Client: The target is a CRP/FNR family transcriptional regulator, an anaerobic regulatory protein from Eubacteriales.

Target sequence: MKNEALFSMLTQEDRKFLKNHMEQRTYKKGEIIFTPLDQCNHLSIILDGEVKLCKYSADGQEQILSFLGVGDVFGEAIVFQGDPYVVTVIAERETTVQMIHRDVLLTLTQRNENFTLAFFQEFTKKIKLLNNKIEMLSLKNIKQKIARYLLNLSKEQRSSTIRLPYSKQKIAFLLGTSREVLSRNFSEMEREGYIQSKGRNIFLLNILELESIGIQ

Starting minibinder: MSIEEERKEIRKLYRRAIRELREKGFFGYVEGFASMYNNLMSPPGKSDEDREKKNKLAIRILKMLLKVLDN

Here is the predicted structure of the unmutated complex.
Amino acid sequence: MKNEALFSMLTQEDRKFLKNHMEQRTYKKGEIIFTPLDQCNHLSIILDGEVKLCKYSADGQEQILSFLGVGDVFGEAIVFQGDPYVVTVIAERETTVQMIHRDVLLTLTQRNENFTLAFFQEFTKKIKLLNNKIEMLSLKNIKQKIARYLLNLSKEQRSSTIRLPYSKQKIAFLLGTSREVLSRNFSEMEREGYIQSKGRNIFLLNILELESIGIQ
Amino acid sequence: MSIEEERKEIRKLYRRAIRELREKGFFGYVEGFASMYNNLMSPPGKSDEDREKKNKLAIRILKMLLKVLDN
């Protein structure tokens, strides 16, 4: 999601204040941006590139929790407390991050109501994404997960012909399954006449039956 | 709506928002929201006009958050 809302409503004076107090840094592919050893004192905004948010098991196995792209923010939930990051943040490719110190955020929220509302909108958007993820993870049937995911995309794109925004590997991750299981279920649903796929384009052949699969 | 009525509405909405955040397990968001919200509402406004302005902003923020939490 792009972060135009945070900046579009600033006065000229607030833009100058923010510009004089923000930092910008560029990271190479694979570079670690933050770890749980770092205190979170900044709101971070991705201006270009992509990062992954990860945890590591005791044996060093990487667990990817999320990918963030241009316009996405991180640190918003903990910046005002100054707690350590709970994940490792790694650049997936060359990435430019804009960083706004907690004190600058506090000053802007005290003097600019529109910035305050925009910041809380970013907060609520994250809560909405977490709610959707919790709901998706509670579904037990892979076909239910796929049907729900495809119907949500159809709603977002306002079309019964949709384009998948990610690879099958990333979609499998988002639905809590393996690439193999996802691919098998796509093929089964195609054989059963619910969908037809060509590359990343998916044609939803029977929306009512897909809704029936996804409800329960 | 009087200032006192606005305060009663705010307390009701705030308690509900905090409760719903906790029930969903969003504990980091509880503390982050509380910290930011307290910064916004402190110190209280110097005039009745300033206090009403802060109260209306607080109500908008709380209703926006509850709208997302209730869905």

Consultant: All structures and binding outcomes here are computed predictions, not measurements.

Client: What's the likely effect of F26->M with F33->L in the binder?

Consultant: Likely a loss in binding, so the starting design remains the running best. The binder's loop residue F26 lies against the target's I127, L130, N131 and I134, while F33, on helix 2, meets the target's F120 and F123. The variant cannot be placed reliably on the target. These greasy patches may need broad aromatic rings, though the pair does not reveal which ring matters more.

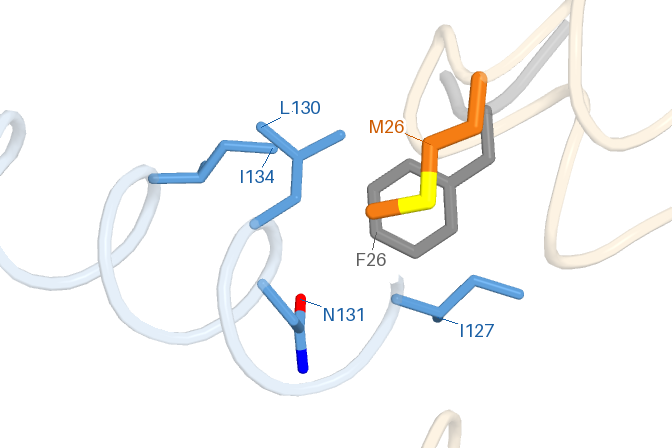
F26->M beside the target's I127, L130, N131 and I134, with the old side chain gray, the new one orange and target residues blue. Each close-up shows one of several predicted models, with close polar atoms joined by dashes; the discussion ignores those that don't recur across predictions.

Client: Is I61->M, on helix 3, bad news for binding?

Consultant: No, it's predicted to be good news, and M61 joins the running best. Both side chains touch the target's F120, but unbranched methionine may fit the ring more easily. Nearby, the binder's L57 and R60 gain contact with the target's T116 and L117, respectively. Binder K24 also gains a hydrogen bond to target N131, while binder N39 loses those to target T109 and Q110.

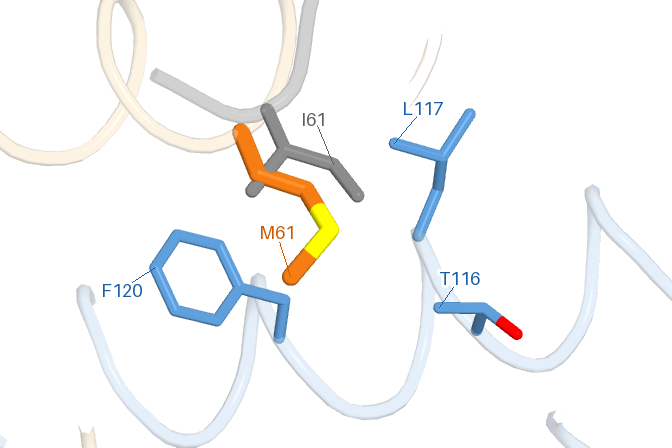
I61->M with the target's T116, L117 and F120.

Client: Does the variant with G28->I, S35->A and V68->I bind more tightly than the running best?

Consultant: Yes, more tightly in the prediction, and all three carry forward. On helix 2, G28 only grazes the target's A77, whereas I28 reaches A77, I78 and V86. A35 settles against the target's F80 and Q81, which serine hardly touches. On helix 3, I68 keeps the target's T124 and K128 and adds I127, though a backbone hydrogen bond to N131 goes. Added nonpolar contact plausibly explains the gain, but no substitution can be credited alone.

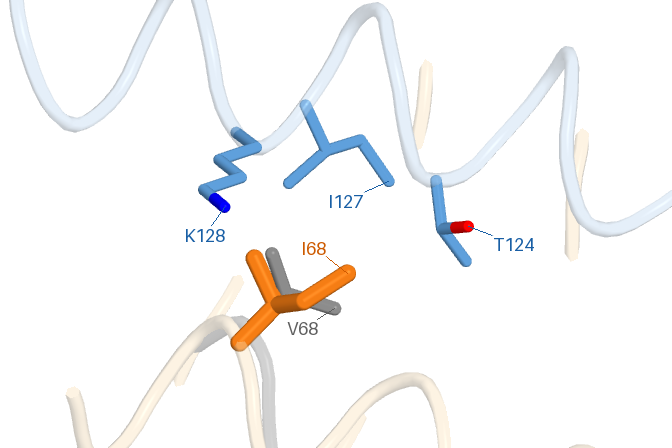
V68->I with the target's T124, I127 and K128.

Client: What should I expect from E31->R with G32->A on helix 2?

Consultant: Likely weaker binding, so neither is kept. R31 turns a like-charge encounter with the target's D83 into a salt bridge, which looks favorable. However, G32 makes a backbone hydrogen bond to the target's Q81, while A32 presses against A77 and F123 instead, and the binder's A35 comes away from F80. Even a methyl group may crowd this close approach, though the arginine could also be responsible.

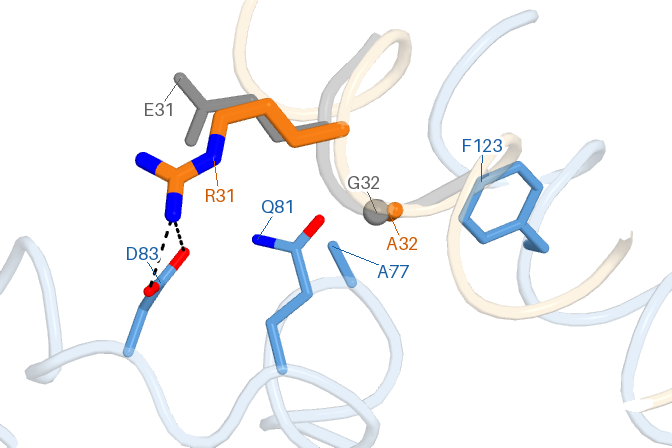
G32->A and E31->R with the target's A77, Q81, D83 and F123.

Client: Is M36->E bad news for the binder?

Consultant: Yes, very bad news for predicted binding, and M36 stays. From helix 2, it nestles among four target phenylalanines: F80, F119, F120 and F123. With glutamate, no dependable binding arrangement emerges. The likely reason is that burying a carboxylate there strips away its water without offering a positive partner.

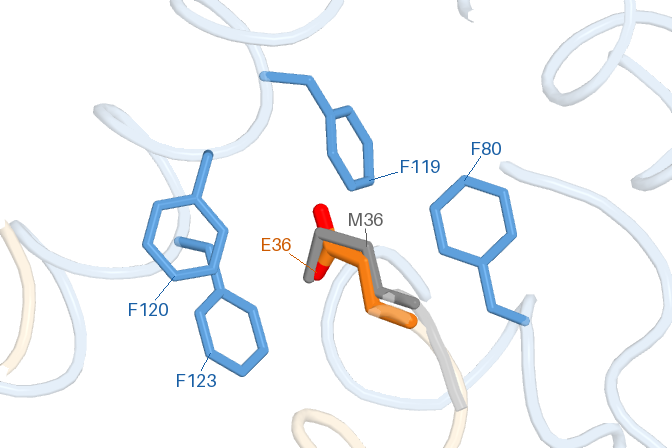
M36->E among the target's F80, F119, F120 and F123.

Client: Does the K24->N, M64->Y variant hold the target more tightly than the running best?

Consultant: No, it is predicted to bind far less tightly and is dropped. K24, on helix 1, lies against the target's N131 and hydrogen-bonds to it, whereas the shorter asparagine only brushes N131 and I134. On helix 3, Y64 keeps methionine's contacts with the target's F120 and Q121 and adds T124. The lost bond, an awkwardly bulky ring, or both could explain the drop.

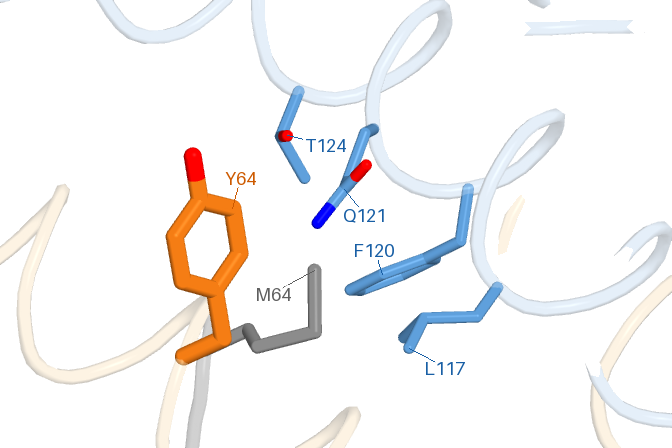
M64->Y with the target's L117, F120, Q121 and T124.

Client: What's the likely effect of N39->H on helix 2?

Consultant: Likely a gain in binding, and H39 enters the running best. N39 touches the target's L106 and makes a backbone hydrogen bond to Q110. Histidine keeps both, adds packing on F80 and Q110, and hydrogen-bonds to T109 and the backbone of L106. A small ring with polar nitrogens seems to suit this partly greasy, partly polar site. The binder's neighboring L40 also gains contact with the target's T109 and T116, and binder I68 recovers the backbone bond to N131.

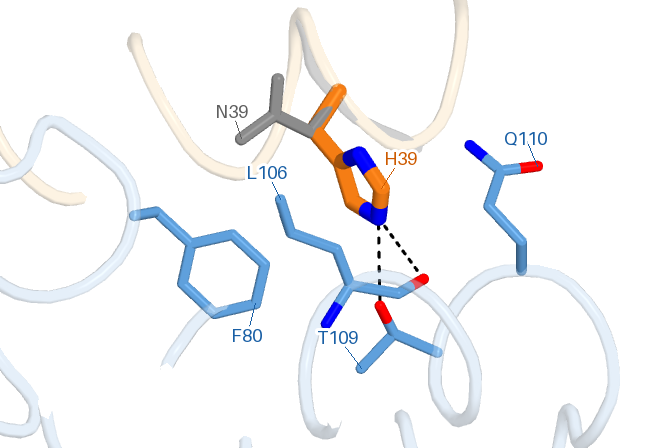
N39->H with the target's F80, L106, T109 and Q110.

Client: Is combining E31->S, F33->M and H39->Y bad news?

Consultant: Yes, predicted binding falls, and none is adopted. Y39 still touches the target's F80 and L106 but makes none of histidine's hydrogen bonds. M33 keeps the target's F120 and loses F123. S31 removes the like charge near the target's D83 but scarcely reaches Q81. The binder's G32 also loses its bond to Q81. Any electrostatic relief seems to be outweighed by these losses.

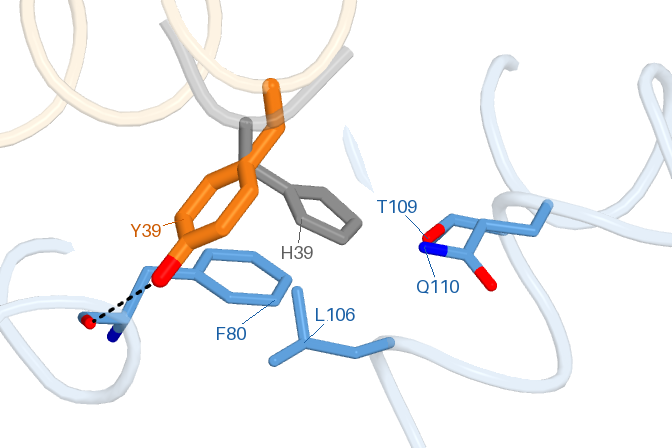
H39->Y with the target's F80, L106, T109 and Q110.

Client: With V30->A and K53->R, does the binder grip more tightly than the running best?

Consultant: Yes, the prediction is tighter binding, and both are kept. On helix 3, K53 has no lasting target contact, whereas R53 lies against the target's E113 and forms a salt bridge with it. Position 30, on helix 2, makes no consistent contact either way. Arginine's reach and broad charged tip are the likelier explanation, although this round does not isolate it. The gain comes despite binder I28 slipping off the target's A77 and I78.

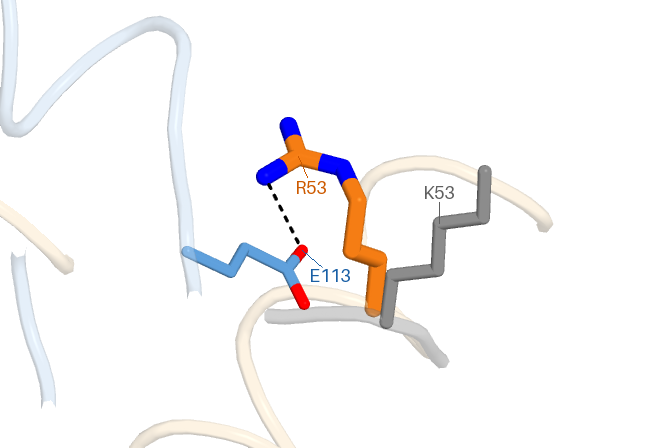
K53->R with the target's E113.

Client: What is H39->N with R60->L likely to do?

Consultant: Likely weaken binding, so the running best stands. N39 hydrogen-bonds to the target's T109 and Q110 but lacks the ring's packing on F80 and Q110, and the binder's L40 loses T109 and T116. On helix 3, L60 touches the target's L117 just as arginine does. The result agrees with the earlier gain from histidine, though L60 may contribute.

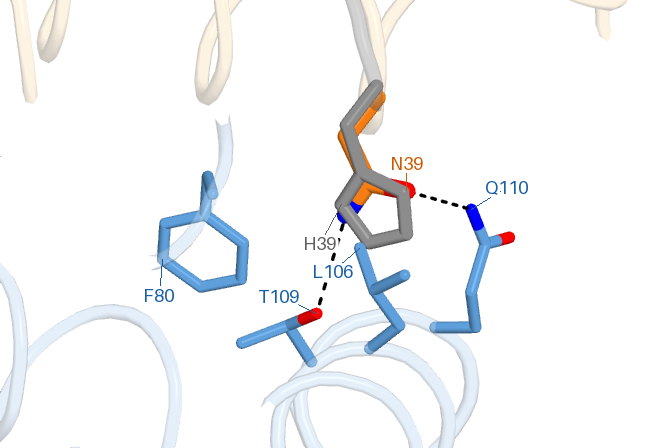
H39->N with the target's F80, L106, T109 and Q110.

Client: Is the set K24->R, F33->Y and L69->F bad news for binding?

Consultant: Yes, a large loss is predicted, and all three are discarded. R24 keeps the hydrogen bond to the target's N131 but not lysine's packing. Y33 still meets the target's F120 and F123, and F69, near the binder's C-terminus, rests on the target's I127, which leucine only skims. Binder H39 loses target F80. These modest shifts don't explain so large a drop. One possibility is that tyrosine's hydroxyl is unwelcome in the nonpolar patch.

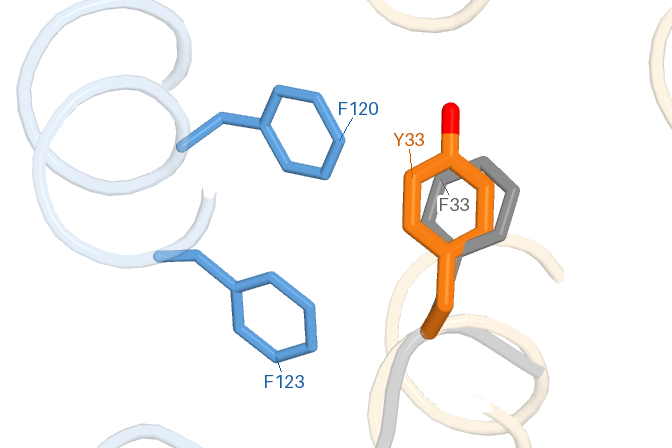
F33->Y with the target's F120 and F123.

Client: Does the variant carrying E31->L, G32->D and R60->Y bind more tightly than the running best?

Consultant: No, far less tightly by prediction, and it is set aside. In the running best, E31 hardly touches the target's Q81, G32 bonds to Q81 through its backbone, and R60 rests on the target's L117. The variant has no trustworthy pose from which to read new contacts. I suspect D32, which puts bulk and charge where the helix passes close to the target, but neither round that replaces G32 changes it alone.

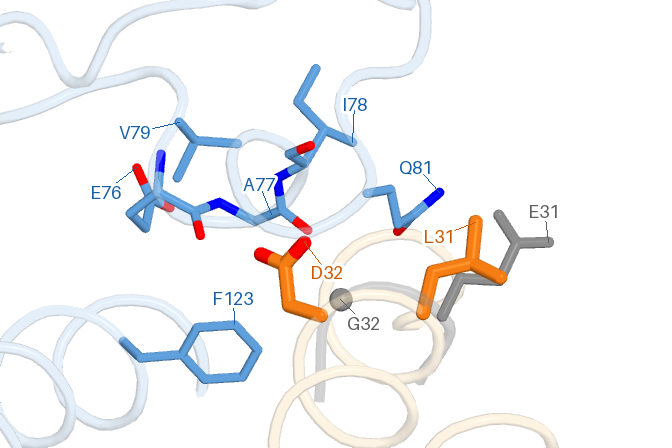
G32->D and E31->L laid onto the earlier design's pose, with the target's E76, A77, I78, V79, Q81 and F123.

Client: What's the likely effect of K24->W?

Consultant: Likely a loss in binding, so lysine stays. Tryptophan leans on the target's I134 but gives up both the packing and the hydrogen bond with N131. Because this substitution comes alone, it is the clearest sign that a long, flexible hydrogen-bond donor suits the position better than a large ring.

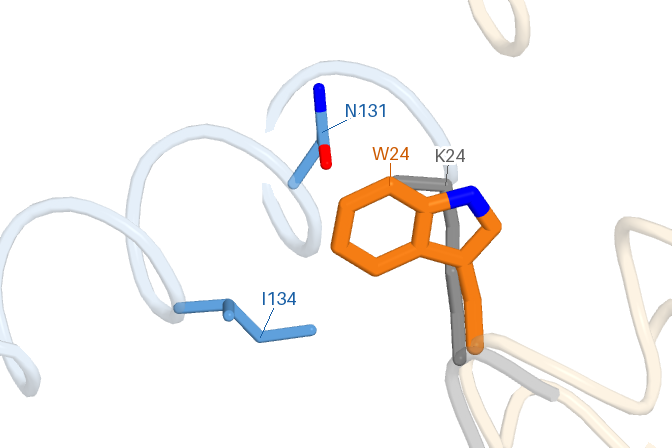
K24->W with the target's N131 and I134.

Client: Are L57->E and L69->S, toward opposite ends of helix 3, bad news?

Consultant: Yes, predicted binding drops sharply, and both leucines remain. L57 covers the target's T116 and L117. E57 keeps L117 but loses T116 and sits against the target's E113, bringing two negative charges together. S69 loses even leucine's faint touch on the target's I127 and N131. Repulsion is the more obvious suspect, though serine might also unsettle the helix.

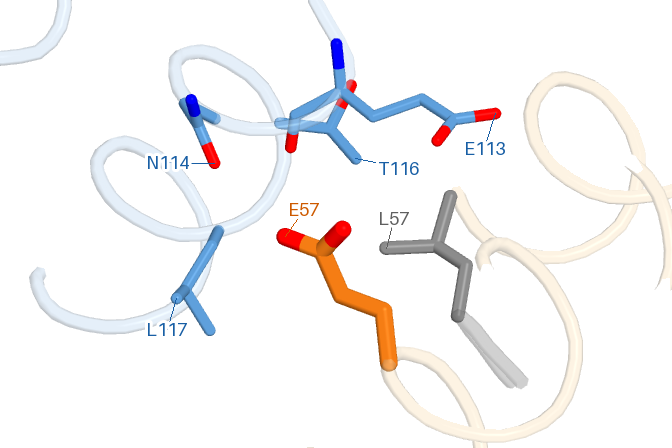
L57->E with the target's E113, N114, T116 and L117.

Client: Does the L21->F, I28->F variant bind more tightly than the running best?

Consultant: No, it is expected to bind less tightly and is not kept. On helix 1, F21 touches the target's I127 as leucine does. F28 reaches the target's A77 and I78 as well as V86, isoleucine's only current partner. But the binder's Y29 loses its hydrogen bond to the target's E76, and binder L57 and M64 lose T116 and Q121, respectively. The larger rings may nudge the binder out of its fit.

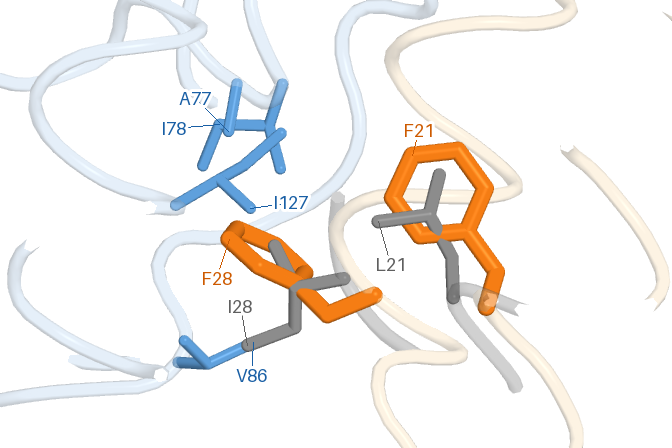
I28->F and L21->F with the target's A77, I78, V86 and I127.

Client: What would K54->T likely do?

Consultant: Likely no real change in binding, and the running best keeps K54. Neither lysine nor threonine at this helix 3 position holds a contact with the target, which probably explains the indifference.

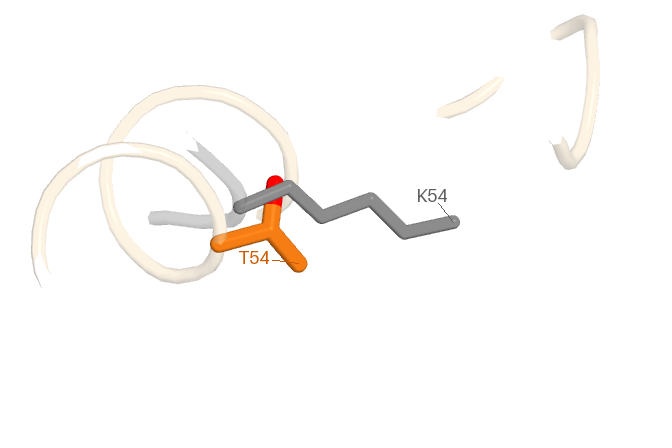
K54->T, with no target residue close enough to be drawn.

Client: Is L57->I with L65->V bad news for binding?

Consultant: Yes, binding is predicted to weaken, so neither carries forward. I57 touches the target's E113 instead of T116 and L117. V65, also on helix 3, keeps the target's F120 but loses T124. The binder's R53 loses its salt bridge, and binder L40 comes off T109 and T116. Both new side chains branch close to the backbone, which may suit the helix and this surface less well than leucine's shape.

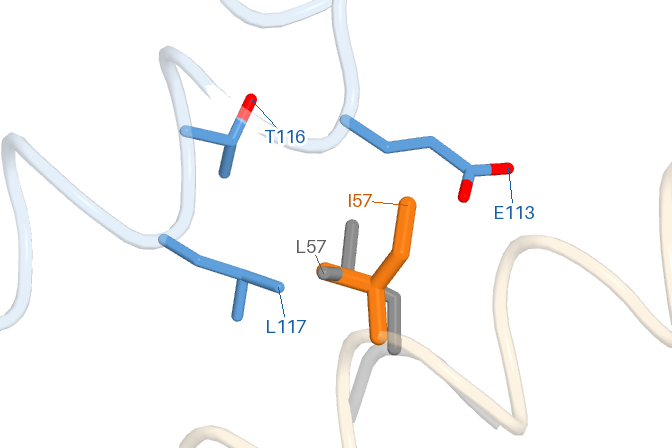
L57->I with the target's E113, T116 and L117.

Client: Which design is best overall?

Consultant: The one carrying G28->I, V30->A, S35->A, N39->H, K53->R, I61->M and V68->I. It is predicted to bind far better than the starting design, with a confidently modelled interface.

Final sequence: MSIEEERKEIRKLYRRAIRELREKGFFIYAEGFAAMYNHLMSPPGKSDEDRERKNKLAIRMLKMLLKILDN

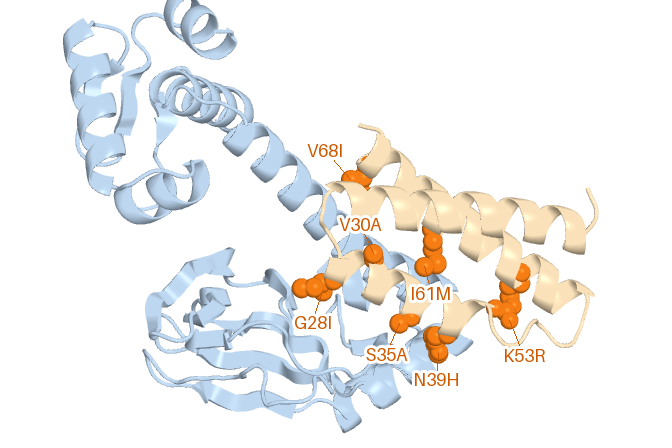
The whole final complex, with the target pale blue, the binder pale orange and the side chains that differ from the start as orange spheres.

Client: What does this target want from a binder?

Consultant: The predictions favor a nonpolar core against the target's F80, F119, F120 and F123, supplied by the binder's F33, M36, M61, M64 and L65. The binder's F26, Y29 and I68 extend that cover around the target's I127, and L57 covers T116 and L117. Small residues appear to suit binder positions 32 and 35, beside the target's Q81, with isoleucine at 28 reaching V86.

At the rim, they favor specific polar partners from the binder: K24 for the target's N131, Y29 for E76, H39 for T109 and Q110, and R53 for E113.

They argue against a negative charge at binder position 36 and tryptophan at 24. Less certainly, because these substitutions come in groups, they also disfavor a negative charge at 57, any side chain at 32, replacing F33, and isoleucine or valine in place of the leucines at 57 and 65.